Engineer: The target is the bacterial addiction module toxin RelE: MNFESLSEFDKDLKSLLKKYRTLQEDLEILKRILQLRPDAHPPHSFQIDGLGLETCVIKVKKIACKALKGKGVNSGLRLIYAHFEAEDKIVFVELYHKNEKDSEDRERILANFS

The starting minibinder is: GNFGDFWKNPAIGIAIGRRFIEEQGLTPYQISDILYEEWKRKNPGKPFDEKMFDIFDYISDALQVIYDEYLERKAAAQ

Modelled complex:
Amino acid sequence: MNFESLSEFDKDLKSLLKKYRTLQEDLEILKRILQLRPDAHPPHSFQIDGLGLETCVIKVKKIACKALKGKGVNSGLRLIYAHFEAEDKIVFVELYHKNEKDSEDRERILANFS
Amino acid sequence: GNFGDFWKNPAIGIAIGRRFIEEQGLTPYQISDILYEEWKRKNPGKPFDEKMFDIFDYISDALQVIYDEYLERKAAAQ
């Protein structure tokens, strides 16, 4: 499995690290999970439909954050990734917290995968 | 067990989840999988959309509090 990230995702991560200091380690754990199960896995993740894309774009709502003691996977963090099955590749698209945004940046997704 | 229409009344899902935690020590993540399989069985062909995802998220958040209290009680008994 090859993991890549958009430059916008890297900026998201840098900003969130100020509040969620364990996110680098948490993301490495998530990568290990995604290596085994890269597809959407309801109820923990789901494929975003209605984008008009051939690319599989997945939203994850159950993300552990060790810095949020006692929250388990209910950190409030949201992660968007694209999965390219034929290339065995995942591209991280966006990372945000539900307290700061209601939904993913659809324009970012469309600009990068249309 | 009787799951009822927990996706219409989340209190049902929380009560079921509390029982799984207290009797079997299951995590909220594992319980969400169980509830999803039941929802899927009772709602064949229905897409699991973001509204349904939010209902499951609400149940799981409540169960996380219950699970953390369960772990504290278990640790205190050791």

Analyst: All structures and binding effects discussed here are predicted, not measured.

Engineer: The first trial is Asp57Trp, replacing a binder helix 3 residue salt-bridged to target Lys62 and Arg78. What happens?

Analyst: It ranks worse, so the start remains the parent sequence. No reliable pose emerges; these basic partners probably favor an acid.

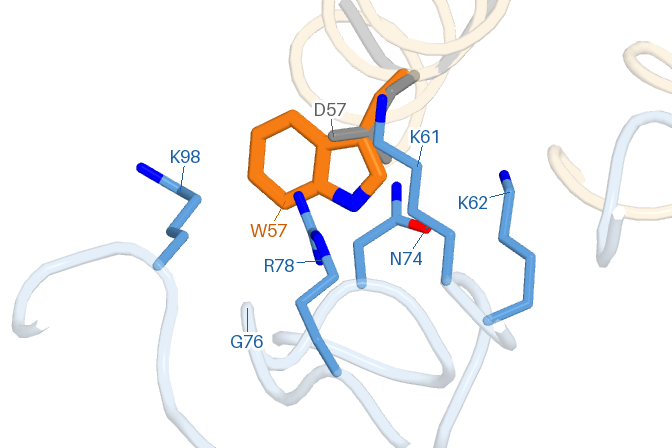
Asp57Trp, with the old side chain gray, the new one orange, and target residues including Lys62 and Arg78 blue. Dashes in these pictures mark polar contacts in a single prediction; the text follows the consensus of the predictions, so the two can differ.

Engineer: And Asp33Ile, in helix 2? The aspartate rests against target His44 and hydrogen-bonds to it.

Analyst: That is expected to hurt badly. The binder's placement becomes uncertain, perhaps because isoleucine's side chain cannot hydrogen-bond.

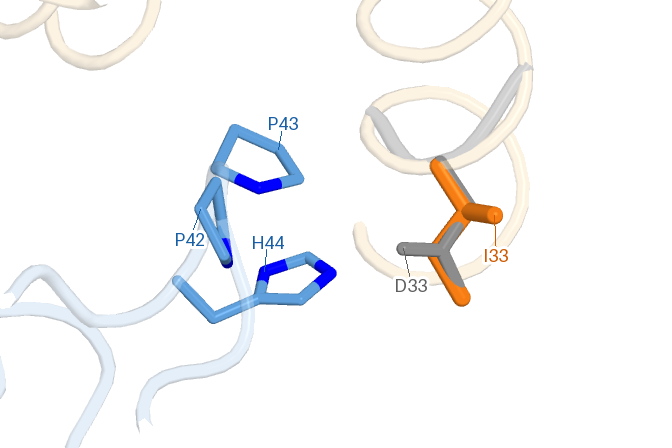
Asp33Ile overlaid on the earlier pose, near target Pro43 and His44.

Engineer: What about Pro28Glu, Asp33Glu and Glu50Gln together? Binder Pro28 has no steady partner, Asp33 meets target His44, and Glu50 touches target Phe46 and pairs with Lys59, close to Glu104.

Analyst: They rank better and enter the parent sequence. Glu28 salt-bridges target Lys62, Glu33 keeps His44, and Gln50 keeps Phe46 without the Lys59 bridge. Target Lys61 switches from binder Asp54 to Asp57. New charge pairing and less repulsion from Glu104 may both contribute.

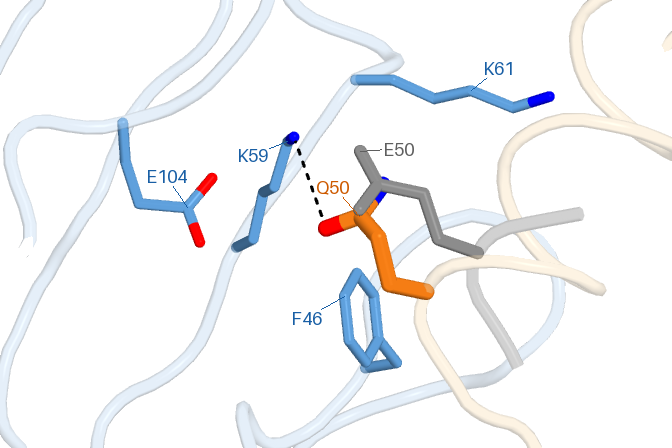
Glu50Gln beside target Phe46, Lys59 and Glu104.

Engineer: Next come Phe48Ile, Phe56Leu and Asp68Pro. Binder loop residue Phe48 lies against target Pro42 and Pro43; on helix 3, Phe56 meets Pro43 and Asp68 grazes Gly70.

Analyst: This comes out far behind in the prediction. Ile48 shifts to target Phe46, Leu56 hardly reaches Pro43, and Pro68 has no lasting contact. Lost aromatic packing or a proline-distorted helix could be responsible.

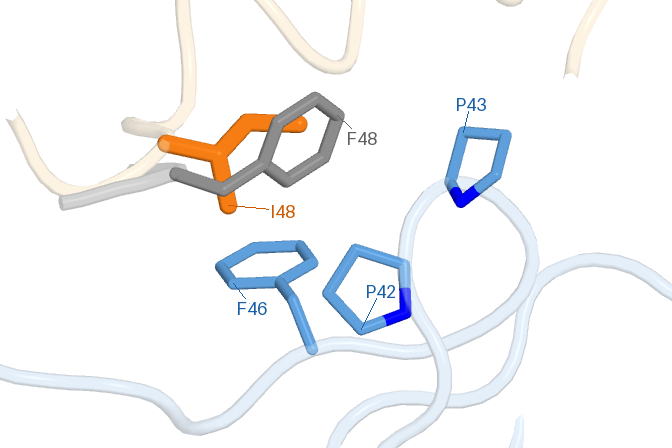
Phe48Ile with target Pro42, Pro43 and Phe46.

Engineer: How do Ser32Met, Glu33Ser and Gln50Lys fare? Ser32 brushes target Pro43 and His44, Glu33 bonds to His44, and Gln50 touches Phe46.

Analyst: They are predicted to destabilize the complex greatly, leaving no dependable pose. Serine may fall short of His44, and lysine may repel target Lys59.

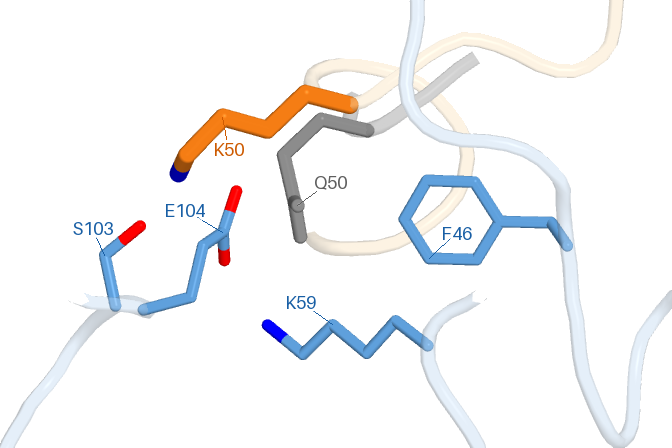
Gln50Lys near target Phe46, Lys59 and Glu104.

Engineer: Consider Phe48Tyr, Asp49Pro and Phe56Trp. The phenylalanines cover the target's proline pair, while Asp49 skims its Phe46.

Analyst: The set ranks far worse and cannot be placed reliably. Bigger rings may crowd the site, or proline may distort the binder's loop.

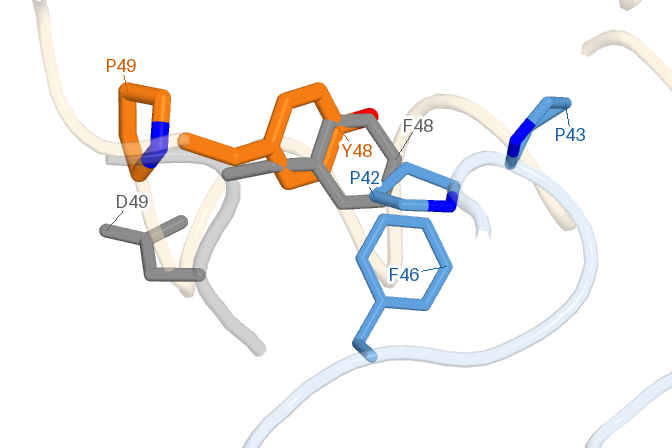
Phe48Tyr and Asp49Pro by target Pro42, Pro43 and Phe46.

Engineer: What of Tyr29Phe? This helix 2 tyrosine sits against target His44, Lys62 and Val73.

Analyst: It is predicted to be neutral, so tyrosine stays. Phenylalanine keeps the same partners, suggesting the hydroxyl is dispensable.

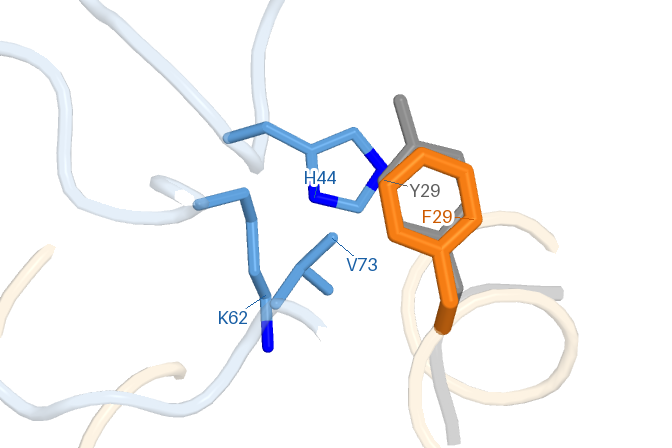
Tyr29Phe among target His44, Lys62 and Val73.

Engineer: And Asp57Gln? In the parent sequence, the aspartate pairs with target Lys61, Arg78 and Lys98.

Analyst: It is predicted to be strongly deleterious. Glutamine only grazes target Lys59, Lys61 and Arg78. With the tryptophan result, this suggests the basic cluster needs negative charge, beyond mere polarity.

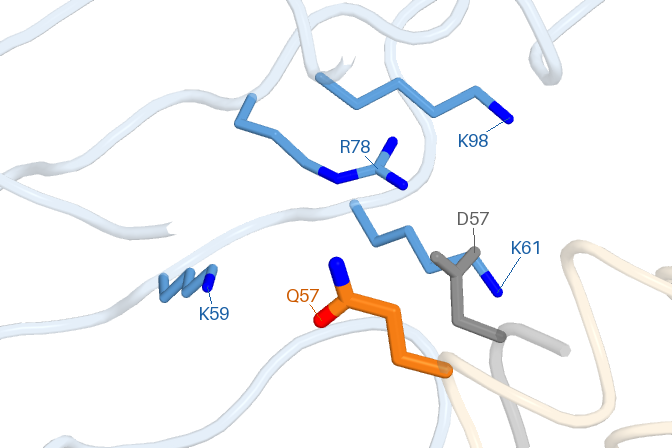
Asp57Gln facing target Lys61, Arg78 and Lys98.

Engineer: Tyr29His puts a different ring against target His44, Lys62 and Val73. How does it compare?

Analyst: It ranks worse. Histidine touches and hydrogen-bonds to His44 but loses Lys62 and Val73, so broad packing seems worth more than that bond.

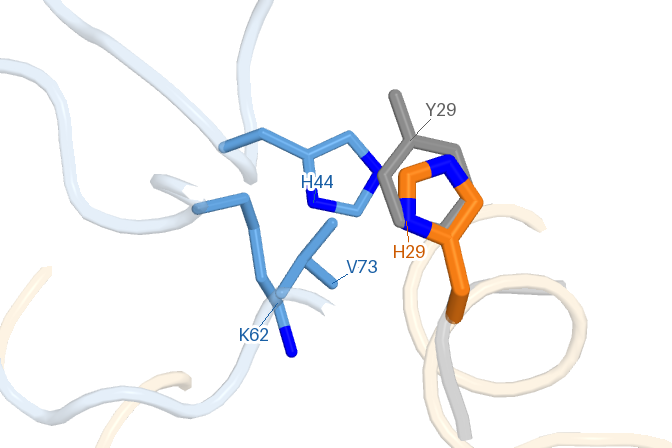
Tyr29His with target His44, Lys62 and Val73.

Engineer: Now Glu28Pro, Glu33Asp and Gln50Ser, whose old side chains meet target Lys62, His44 and Phe46, respectively?

Analyst: Together they are expected to hurt. Pro28 loses the salt bridge, Asp33 keeps only its hydrogen bond, and Ser50 still touches Phe46. The missing bridge is a plausible cause, though not isolated here.

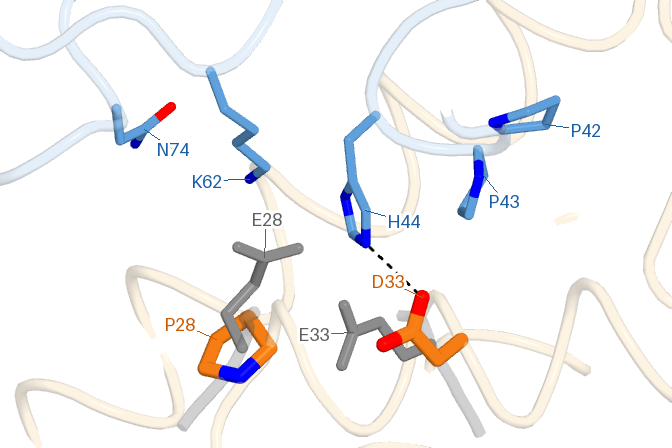
Glu33Asp and Glu28Pro near target His44 and Lys62.

Engineer: What does Glu28Leu do alone, at the position paired with target Lys62?

Analyst: It comes out behind in the prediction. Leucine merely brushes target Asn74, and binder Tyr29 and Gln64 lose packing against Lys62 and Asn74, respectively. That supports a role for the salt bridge.

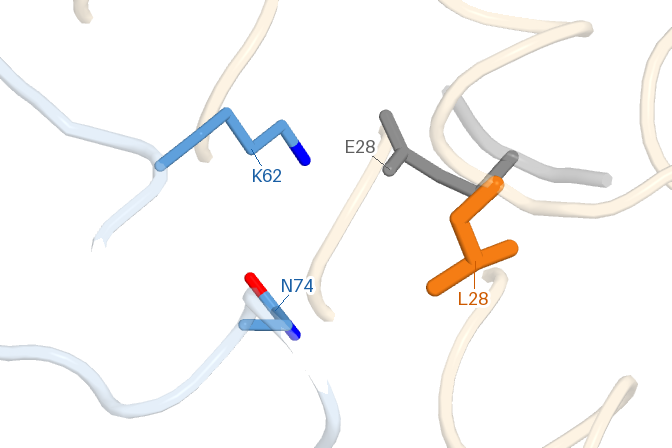
Glu28Leu beside target Lys62 and Asn74.

Engineer: Take Phe48Met, Asp49Phe and Phe56Leu, where the rings contact the target prolines and the aspartate lightly touches Phe46.

Analyst: These rank far worse, with no trustworthy pose. Aliphatic side chains may be poor replacements for flat rings against proline, although Asp49Phe could also contribute.

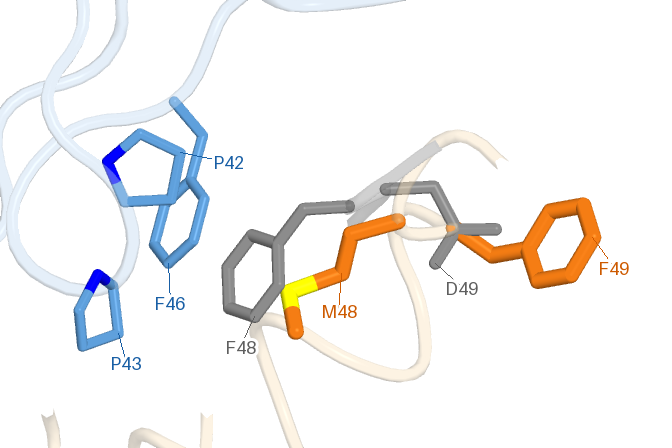
Phe48Met and Asp49Phe with target Pro42, Pro43 and Phe46.

Engineer: Suppose Phe48Met and Phe56Leu, at those same prolines, come with Ser32Met, at the edge of target Pro43 and His44?

Analyst: A large destabilization is predicted. Met48 moves to target Phe46, while Met32 and Leu56 make only glancing contacts. Uncovering the prolines again seems costly.

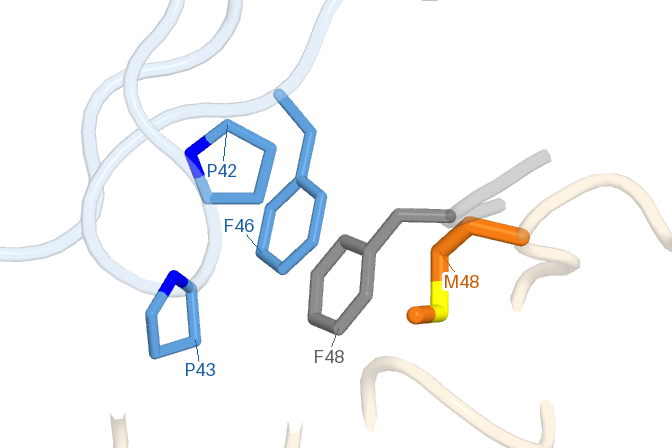
Phe48Met near target Pro42, Pro43 and Phe46.

Engineer: Lys46Thr changes a binder loop residue with no stable target contact. What is the outcome?

Analyst: It is predicted to be beneficial and joins the parent sequence. Threonine has no steady partner either, so the contacts do not explain the gain.

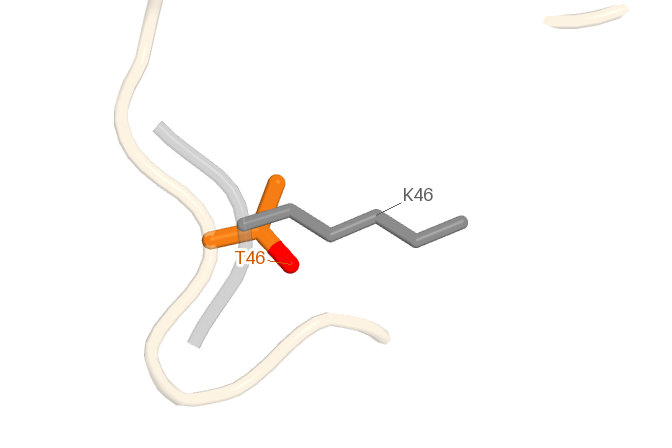
Lys46Thr, with no target residue near enough to draw.

Engineer: And Phe48Ile by itself? The ring now spans target Pro42, Pro43 and Phe46.

Analyst: It is expected to hurt greatly. Isoleucine retains only Phe46, and binder Asp57 loses its bridge to target Lys98. This isolates position 48: hydrophobicity apparently is not enough without the ring's shape and reach.

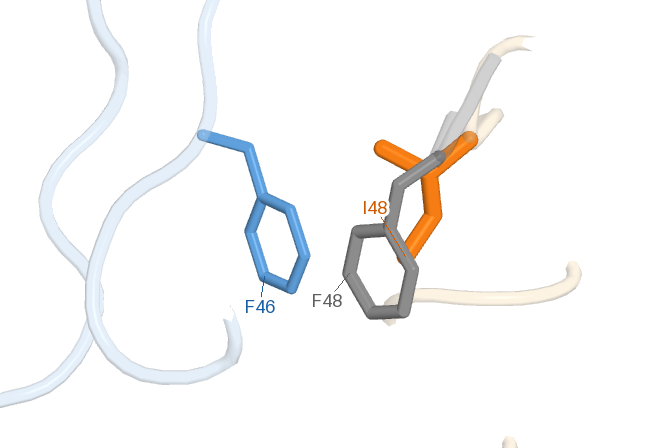
Phe48Ile beside target Phe46, with the old binder overlaid on the new pose.

Engineer: How about Ser60Glu, in helix 3? The serine hydrogen-bonds to target Lys62.

Analyst: It comes out ahead in the prediction and is carried forward. Glutamate salt-bridges target Lys61 and Lys62, probably thanks to its length and charge. Binder Phe53 also gains a backbone hydrogen bond with Lys61 and packing against Arg78.

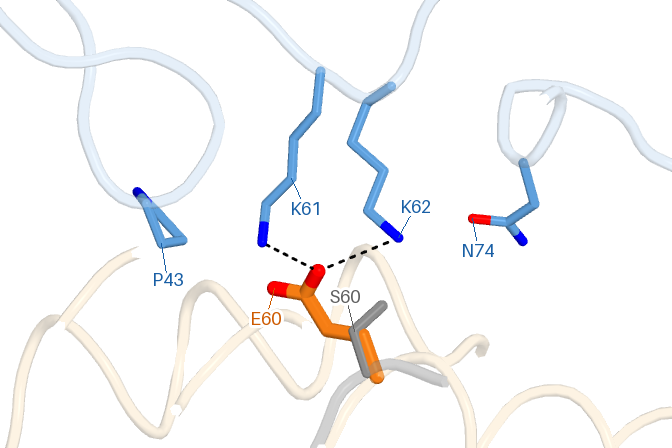
Ser60Glu facing target Lys61 and Lys62.

Engineer: What follows from Tyr29Asn, replacing the ring against target His44, Lys62 and Val73?

Analyst: The variant ranks worse. Asparagine scarcely reaches His44 and Lys62 and loses Val73; like histidine, it is probably too small and polar.

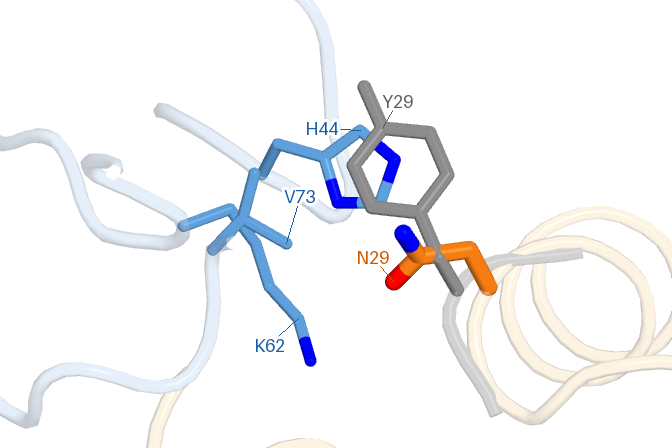
Tyr29Asn among target His44, Lys62 and Val73.

Engineer: And Tyr29Glu, Ser32Asn and Gln64Thr? Tyr29 covers that same patch, Ser32 skims target Pro43 and His44, and Gln64 hydrogen-bonds to target Asn74.

Analyst: The combination is predicted to be highly deleterious, and its pose is unresolved. Losing the ring is a likely contributor, but the other substitutions may matter too.

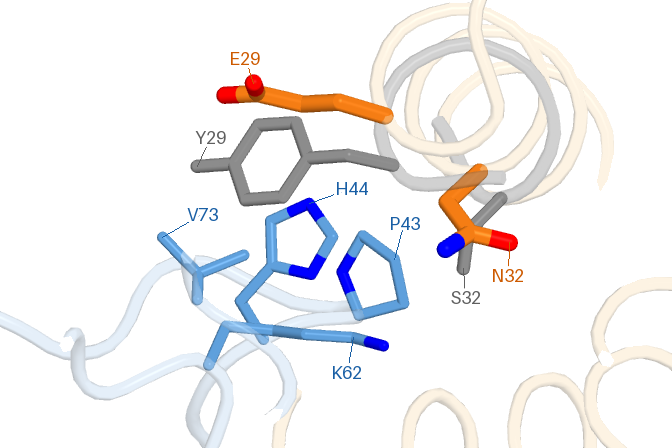
Tyr29Glu and Ser32Asn overlaid on the earlier pose, near target Pro43, His44, Lys62 and Val73.

Engineer: What about Asp49Tyr, Phe53Trp and Gln64Asn? Asp49 grazes target Phe46, Phe53 nestles against target Phe46, Lys59, Lys61 and Arg78, and Gln64 bonds to Asn74.

Analyst: They rank far worse. Tyr49 finds no steady partner, Trp53 loses Arg78 and the backbone bond, and Asn64 keeps Asn74. Binder Gln50 also loses Phe46 and Lys59. Tryptophan's bulk may disturb this area, though its effect is not isolated.

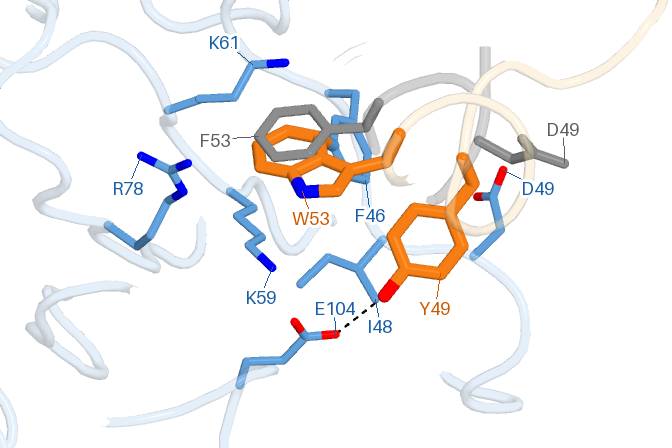
Phe53Trp and Asp49Tyr near target Phe46, Lys59, Lys61 and Arg78.

Engineer: Which design is best overall?

Analyst: The one carrying Pro28Glu, Asp33Glu, Lys46Thr, Glu50Gln and Ser60Glu. It ranks far better than the start, with a confidently predicted interface: GNFGDFWKNPAIGIAIGRRFIEEQGLTEYQISEILYEEWKRKNPGTPFDQKMFDIFDYIEDALQVIYDEYLERKAAAQ

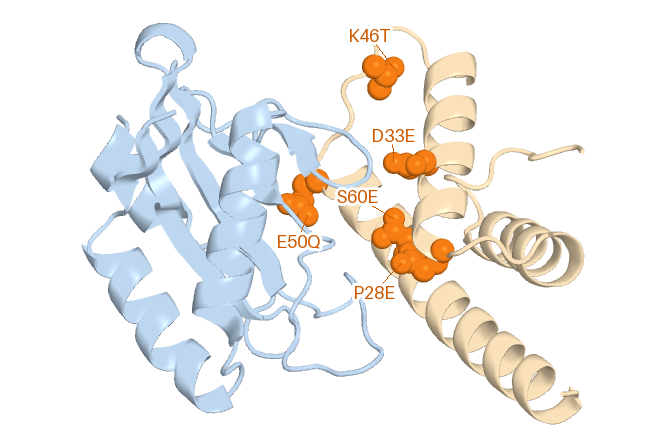
The final complex, with the target pale blue, the binder pale orange and side chains changed from the start as orange spheres.

Engineer: So what does this target want from a binder?

Analyst: The predictions favor acids facing its basic surface: binder Asp57 against target Lys61, Arg78 and Lys98, Glu60 against Lys61 and Lys62, and Glu28 against Lys62. They also favor aromatic packing, with binder Phe48 over target Pro42, Pro43 and Phe46, and tyrosine or phenylalanine at position 29 against His44, Lys62 and Val73.

Binder Phe53, Phe56, Gln50 and Gln64 look worth keeping, though that evidence comes from combined substitutions. Position 33 appears to suit an acid beside target His44, and binder Thr46 is favored for unclear reasons. The changes to avoid are neutralizing those acids, putting small polar residues at position 29, and trading the ring at position 48 for an aliphatic side chain.